The target is a calmodulin-like protein from Branchiostoma.

Target sequence: MAGQLTDAQIAKMREQFVTFSQDGSGKVTADQMIQVYGALGIALSEEQKQEIRKAVLAVDPSGGPISADDYLARMQMTDSAMAAFKMFDKDNSGYIDKNEIIQGMAQLGMQVTEEEAEEMLQEADTDGDGRINYEEFAKTFQ

Starting nanobody, numbered sequentially along the chain: EVQLVESGGGVVQPGGSLRLSCVASRIWAILYPKAWYRQTPGNQRDWLATIDLFGSTNYADSVKGRFTVSRDNAKNTVYLQMNSLRPEDTALYYCRDDTTGYWGQGTLVTVSS

Predicted structure:
């Protein structure tokens, strides 16, 4: 979401954080963040609003308020997690296995051993099925 | 637990350069976006730059054109190249793994004559 904003939109977003913050702090809640997007001229679906609420809660479990910098950093991470998952899940099965870990890390310039790949798999595979779905993969980003 | 170690801080004259390093020990951490922040006494930590897995970068306006973030994936390391340093760049510089919210211990940069 935020990773799709132009530099000009990001600059305006930072301005709008000051405008919509209730105490002038430049920090906003999730509901205020939705107003910020409205001020940018961006129409949000209910699904997109839910993603914004999740992003704010990921930064601050109490639900805010959060700074523009914290929000933008979190949204960059979310976009990167999806891109990374797609890079690993080469057969589009919705899962990453040990061999895909090895191949994906090699694409990034890091050679990992079978033992290292198994440790990475065990770290991410919280349901113990021997492979990693997107939800489990995204948790390595949390 | 992800462990981040910053290094490369020191004392430089105005107009000088420094390169900071941030080394991550956890293999999965190569995938996590890394961000550089700095903090002056009495102020909040200010975001400076972020780099993702694929090398896509973003910079705060205050440092654009002077600071460059980069990564060396084989070493699981992210760098901050700081050029044209000014006295107002004096701060503790932190690397942050935005996935876990974990901060390094920081490295001090002092710009003075």
């Amino acid at each position: 979401m935020a990773g799709q904003l132009t530099d000009a939109q990001i600059a305006k977003m930072r301005e709008q954080f000051v405008t919509f913050s209730q105490d002038g702090s430049g920090k906003v809640t999730a509901d205020q963040m939705i107003q910020v997007y409205g001020a940018l001229g961006i129409a949000l679906s209910e699904e997109q609003k839910q993603e914004i609420r999740k992003a704010v809660l990921a930064v601050d479990p109490s639900g805010g308020p959060i700074s523009a910098d914290d929000y933008l950093a979190r949204m960059q991470m979310t976009d990167s997690a999806m891109a990374a998952f797609k890079m690993f899940d080469k057969d589009n099965s919705g899962y990453i296995d040990k061999n895909e870990i090895i191949q994906g890390m090699a694409q990034l310039g890091m050679q990992v051993t079978e033992e290292e790949a198994e440790e990475m798999l065990q770290e991410a595979d919280t349901d113990g099925d021997g492979r990693i779905n997107y939800e489990e993969f995204a948790k390595t980003f949390q | 637990e992800v462990q981040l170690v910053e290094s490369g801080g020191g004392v430089v004259q105005p107009g000088g350069s420094l390169r900071l390093s941030c080394v991550a020990s956890r293999i999965w951490a190569i995938l996590y976006p890394k961000a550089w922040y700095r903090q002056t006494p009495g102020n909040q930590r200010d975001w400076l730059a972020t780099i993702d897995l694929f090398g896509s970068t973003n910079y705060a306006d205050s440092v654009k054109g002077r600071f460059t973030v980069s990564r060396d994936n084989a070493k699981n390391t992210v760098y901050l190249q700081m050029n044209s340093l000014r006295p107002e760049d004096t701060a503790l510089y932190y690397c942050r793994d935005d996935t876990t919210g974990y901060w390094g211990q920081g490295t001090l940069v002092t710009v003075s004559s």

All structures and binding effects described here are computational predictions, with no experimental measurements behind them.

The first candidate combines L31K and P33L in the binder's CDR1 and is predicted to impair binding. In the starting design, which serves as the template, L31 nestles among target F88, M105, F137 and F141, while P33 rests against M77. The candidate yields no reliable binding pose. Burying a charged lysine in such oily surroundings is probably costly, although losing the rigid proline could also matter.

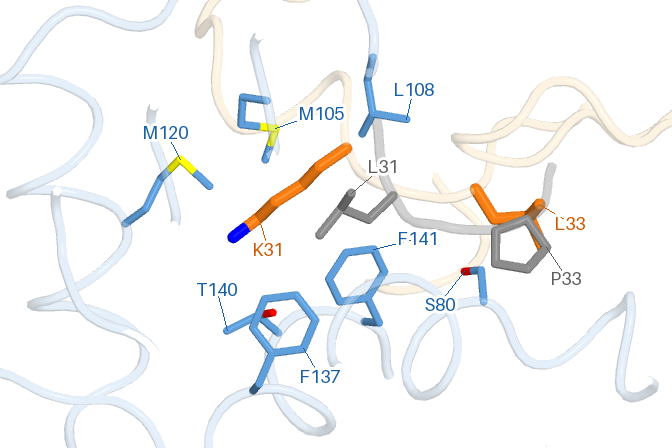
L31K and P33L near target M105, F137 and F141, with old side chains in gray, new ones in orange and target residues in blue. Dashes in these pictures mark polar contacts in a single prediction; the discussion ignores those that don't recur across predictions.

Y32F, also in CDR1, scores level with the template. The tyrosine contacts target T140 and F141 and hydrogen-bonds to the T140 backbone. Phenylalanine lacks that bond but keeps F141 and reaches S80 and A81, which may compensate. The template is unchanged.

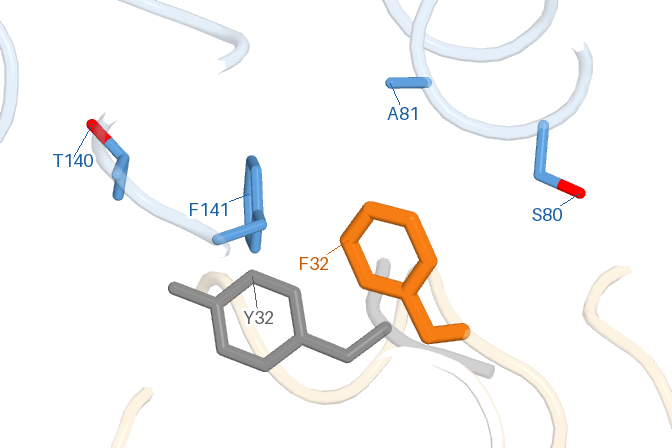
Y32F with target S80, A81, T140 and F141.

With L31I, computed binding holds steady. Isoleucine retains target F88, F137 and F141 but loses M105. The pose shifts, letting framework residues Y37 and Q44 hydrogen-bond to target A58 and S62, respectively. A hydrophobic side chain of the same size seems acceptable here, but the template keeps its leucine.

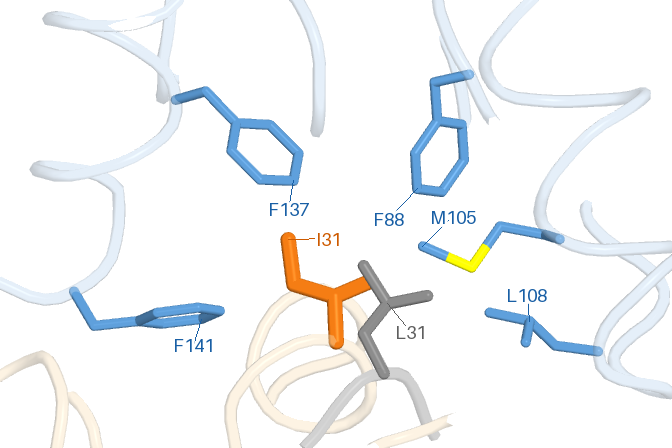
L31I with target F88, M105, L108, F137 and F141.

Pairing I30V in CDR1 with T100N in CDR3 is predicted to improve binding. The smaller valine keeps target M105 and M110 and gives up L108. Position 100 stays peripheral, grazing F141 and Q142 as threonine and V59 as asparagine. These contacts do not explain the gain, and neither change can be credited alone. Both enter the template.

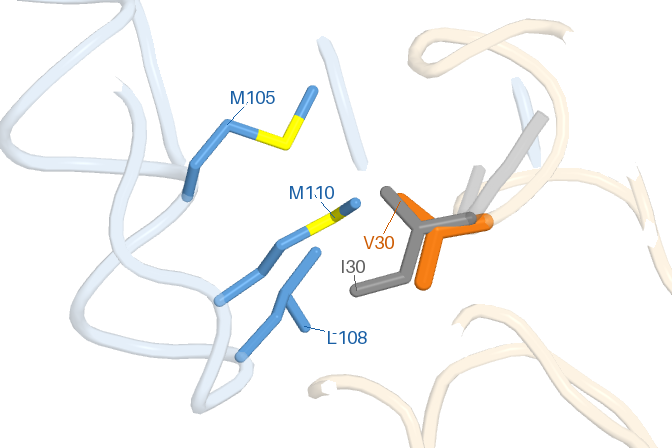
I30V with target M105, L108 and M110.

D52H, in CDR2, sends computed binding up. In the current template the aspartate only brushes target Q76 and S80, whereas histidine lies against Q76. Elsewhere, binder W47 gains target R14, F54 gains M87, and N58 hydrogen-bonds to D7. The ring may fill this site better, and removing a negative charge may suit an acidic target. H52 is carried forward.

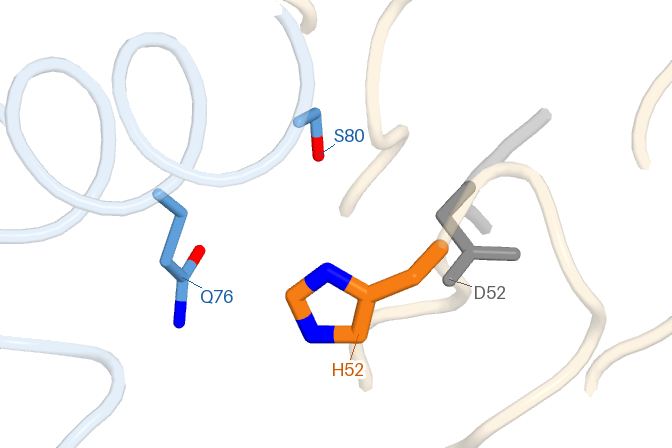
D52H with target Q76 and S80.

The CDR1 change W28M is predicted to diminish binding sharply. Tryptophan occupies a pocket formed by target I101, M105, M120, I132, F137 and T140, and hydrogen-bonds to the M120 backbone. With methionine, no dependable pose emerges. Hydrophobicity alone appears insufficient, since methionine offers neither the broad ring nor its hydrogen-bond donor.

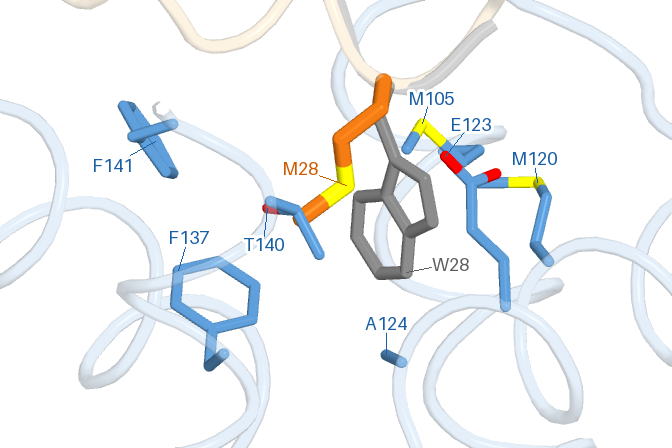
W28M, laid onto the template's pose, with target M105, M120, F137 and T140.

L31F scores far below the template. Like leucine, phenylalanine touches target A84, F88, M105 and F141, but it exchanges F137 for M87 and L108. Meanwhile, binder W28 loses I101 and M105, and V30 also loses M105. The larger ring seems to make its new contacts at the cost of unseating its neighbors.

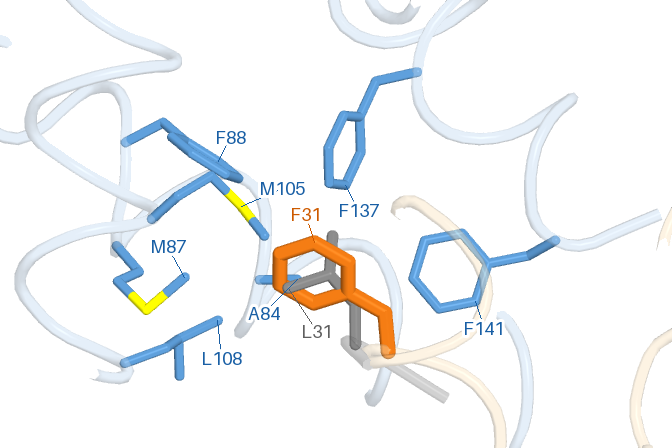
L31F with target A84, M87, F88, M105, L108, F137 and F141.

Computed binding goes down when I27L and Y32G are made together in CDR1. Leucine keeps target E116 and M120 but lets go of V112. Glycine gives up the hold on T140 and scarcely reaches F141, and binder L31 loses A84. Removing the aromatic ring and loosening the loop is a plausible cause, though the two changes are not tested separately.

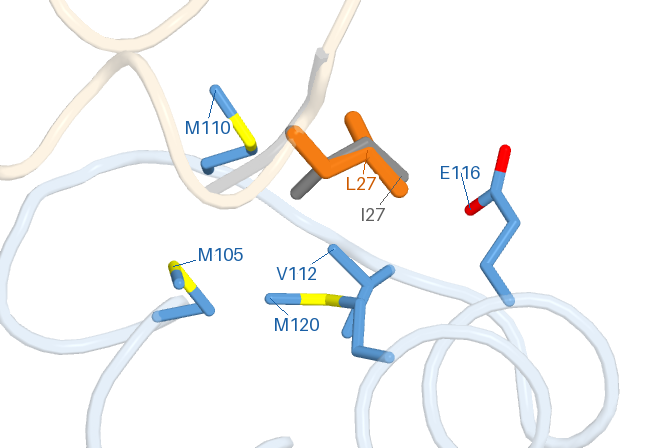
I27L with target V112, E116 and M120.

W28R is predicted to impair binding severely. The tryptophan's contacts around target M105, M120 and F137 give way to a complex that cannot be modelled with confidence. Arginine can donate hydrogen bonds, but its charge is probably unwelcome in this largely nonpolar pocket, even with target E123 nearby.

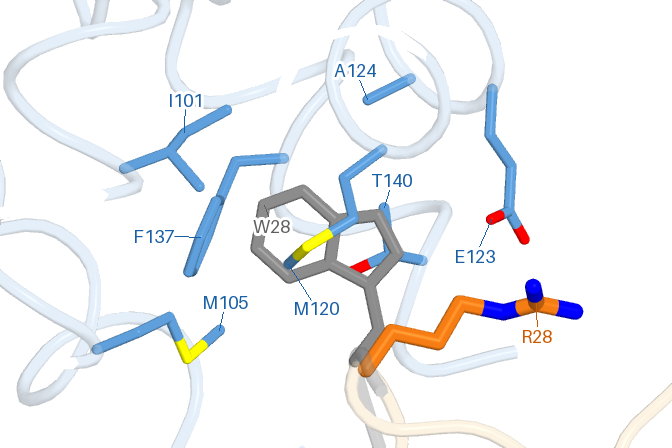
W28R, laid onto the template's pose, with target I101, M105, M120, E123 and F137.

The candidate carrying I27P scores below the template. Isoleucine spans target V112, E116 and M120, while proline reaches only M120. Farther away, binder W47 loses R14 and N58 loses its hydrogen bond to D7. Proline's short reach and constrained backbone may disturb how the whole nanobody sits.

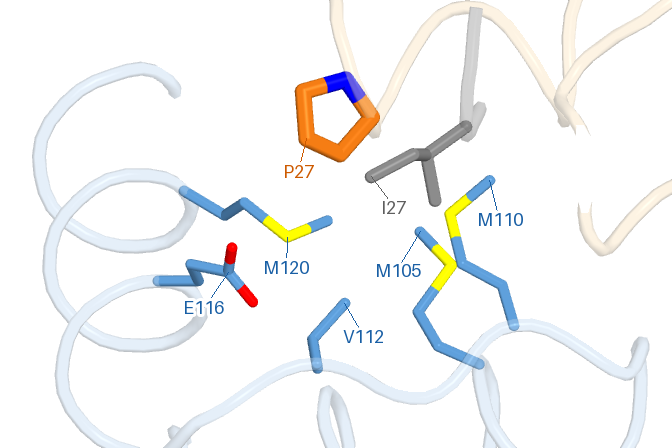
I27P with target V112, E116 and M120.

D98N, in CDR3, is predicted to boost binding substantially. Aspartate touches target A73 and M77, and asparagine only A73, so local packing does not account for the gain. Elsewhere, binder W47 and N58 both gain target I10, and L53 takes over A83 from F54. Asparagine keeps nearly the same shape without the charge, which may relieve repulsion from nearby target D70. This candidate becomes the template.

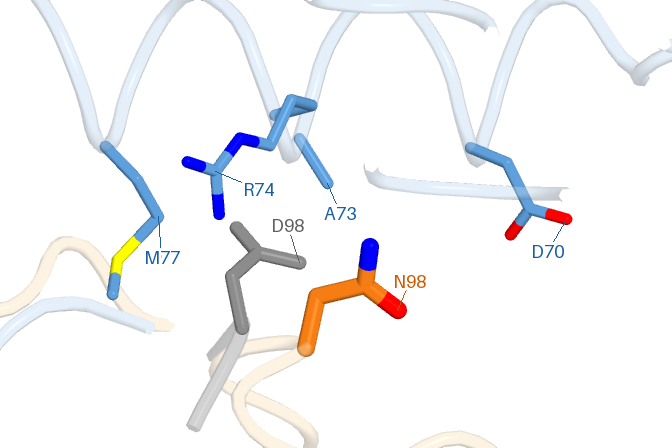
D98N with target D70, A73, R74 and M77.

L53I, in CDR2, leaves computed binding essentially unchanged. Leucine contacts target A83, A84 and L108, whereas isoleucine contacts S80 and A84. Binder F54 recovers A83 and W28 gains F88, while Y37 loses D69. The rearrangements appear to balance, and the template retains L53.

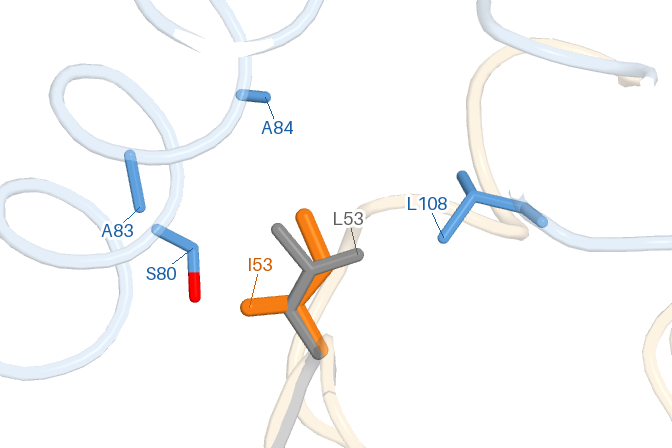
L53I with target S80, A83, A84 and L108.

Combining L31W with the CDR2 change F54V drives computed binding far down. The binder adopts a different pose, in which W31 leaves leucine's site for the pocket that W28 fills in the template, even making the same hydrogen bond to target M120. V54 keeps L108 but trades M87 for F141. The pocket evidently accommodates tryptophan, yet filling it from another position may misalign the remaining interface. The contribution of F54V cannot be separated.

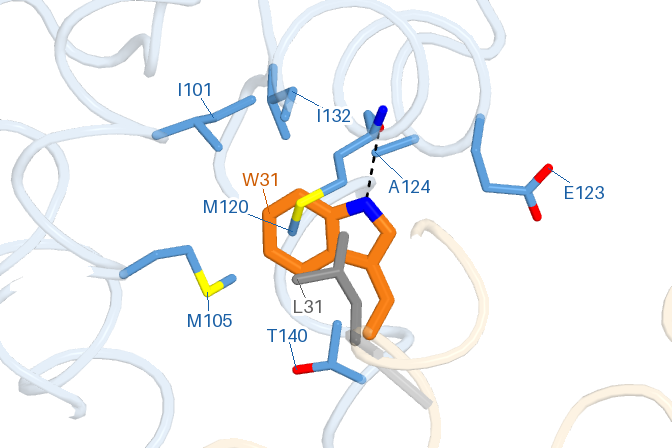
L31W, with the old binder laid onto the new pose, near target I101, M120, I132 and T140.

Y32H together with N58T in CDR2 is predicted to diminish binding greatly. Histidine keeps target F141 but loses M77 and the hydrogen bond to T140. Threonine still touches D7, without asparagine's hydrogen bond or its contact with I10. Binder P33, W47 and L53 also shed contacts, while T99 gains M77 and F141. Either change, or both, could be responsible for the drop.

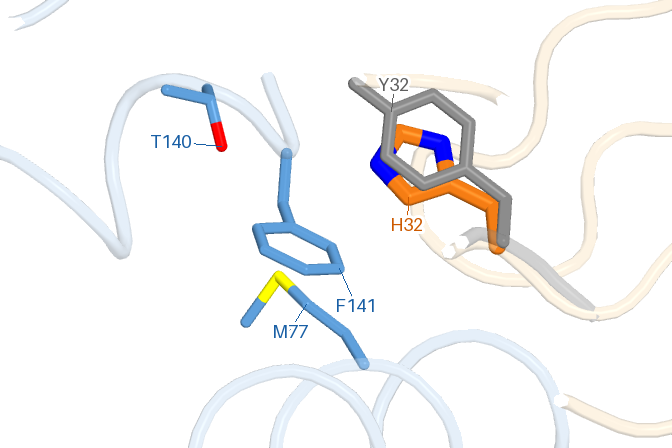
Y32H with target M77, T140 and F141.

W28Y scores far below the template. Although tyrosine is aromatic and can donate a hydrogen bond, no credible pose is found to replace tryptophan's fit against target M120 and its neighbors. Taken with the methionine and arginine results, this suggests that the pocket depends on the indole's particular size, shape and donor position.

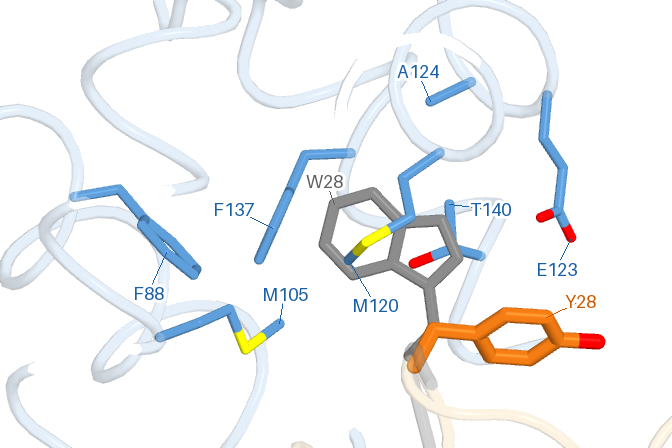
W28Y, laid onto the template's pose, with target F88, M105, M120, F137 and T140.

With L53G, computed binding goes down steeply. Leucine's contacts with target A83, A84 and L108 disappear, and glycine makes no lasting contact of its own. Neighboring binder residues gain some ground, but W28 loses T140, and both W47 and N58 lose I10. Since isoleucine is tolerated, the likely problem is missing hydrophobic bulk, perhaps compounded by a more flexible loop.

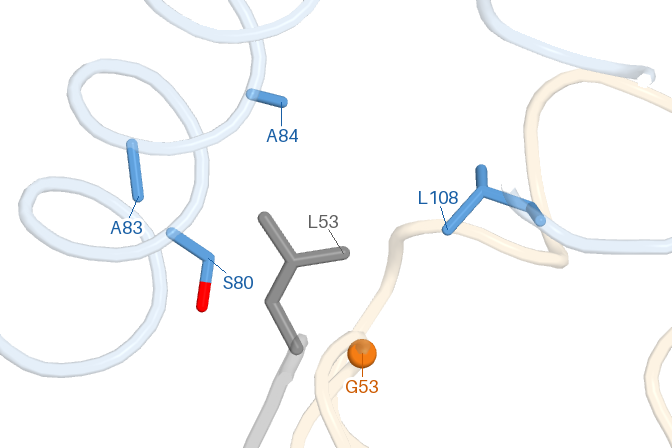
L53G with target S80, A83, A84 and L108.

The pair H52D and L53A is predicted to impair binding. The restored aspartate merely skims target Q76 and S80, and alanine retains only a faint contact with L108. Binder W47 loses I10 and R14, and Y37 loses D69, although F54 gains A83 and T99 gains F141. The outcome agrees with the earlier preferences for histidine at 52 and bulk at 53, without showing which matters more.

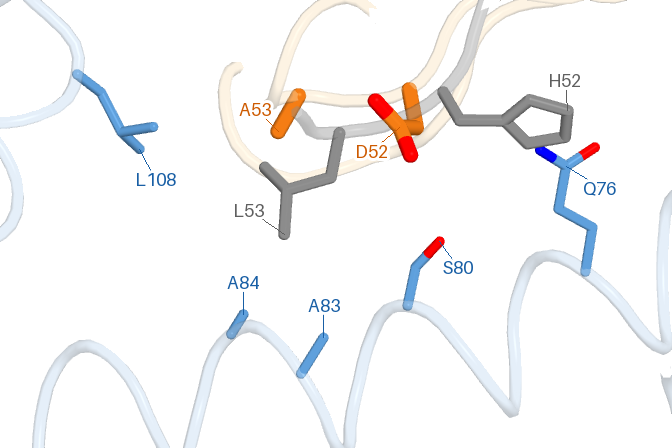
H52D and L53A with target Q76, S80, A83, A84 and L108.

The best design overall carries I30V, D52H, D98N and T100N. It scores far above the starting nanobody, and its interface is predicted with confidence.

Final sequence: EVQLVESGGGVVQPGGSLRLSCVASRIWAVLYPKAWYRQTPGNQRDWLATIHLFGSTNYADSVKGRFTVSRDNAKNTVYLQMNSLRPEDTALYYCRDNTNGYWGQGTLVTVSS

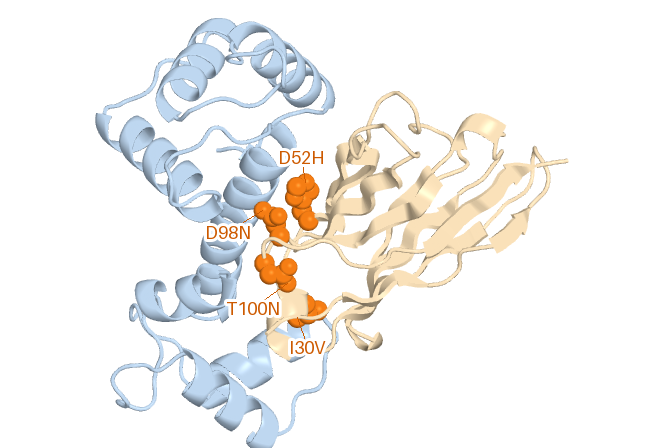
The final complex, with the target in pale blue, the binder in pale orange and the side chains that differ from the start as orange spheres.

The predictions favor a binder anchored by CDR1 in the target's hydrophobic cleft. Position 28 needs tryptophan, enclosed by target I101, M105, M120 and F137 and hydrogen-bonded to the M120 backbone. Position 31 suits a medium aliphatic side chain, leucine or isoleucine, against F88, F137 and F141. Around this core, the modelled interface works well with isoleucine at 27, valine at 30, tyrosine or phenylalanine at 32, and leucine or isoleucine at 53.

Toward the edges, the predictions prefer histidine at 52 and asparagine at 98 to aspartate, consistent with the target's acidity. In the final model, binder R26, K64 and R96 form salt bridges with target E123, D7 and D70, respectively, while W47 and N58 contact I10, though none of these positions is changed on its own. The computed results argue against replacing W28, putting charge into the hydrophobic core, enlarging position 31 to an aromatic ring, placing proline at 27, or stripping the side chain from position 53.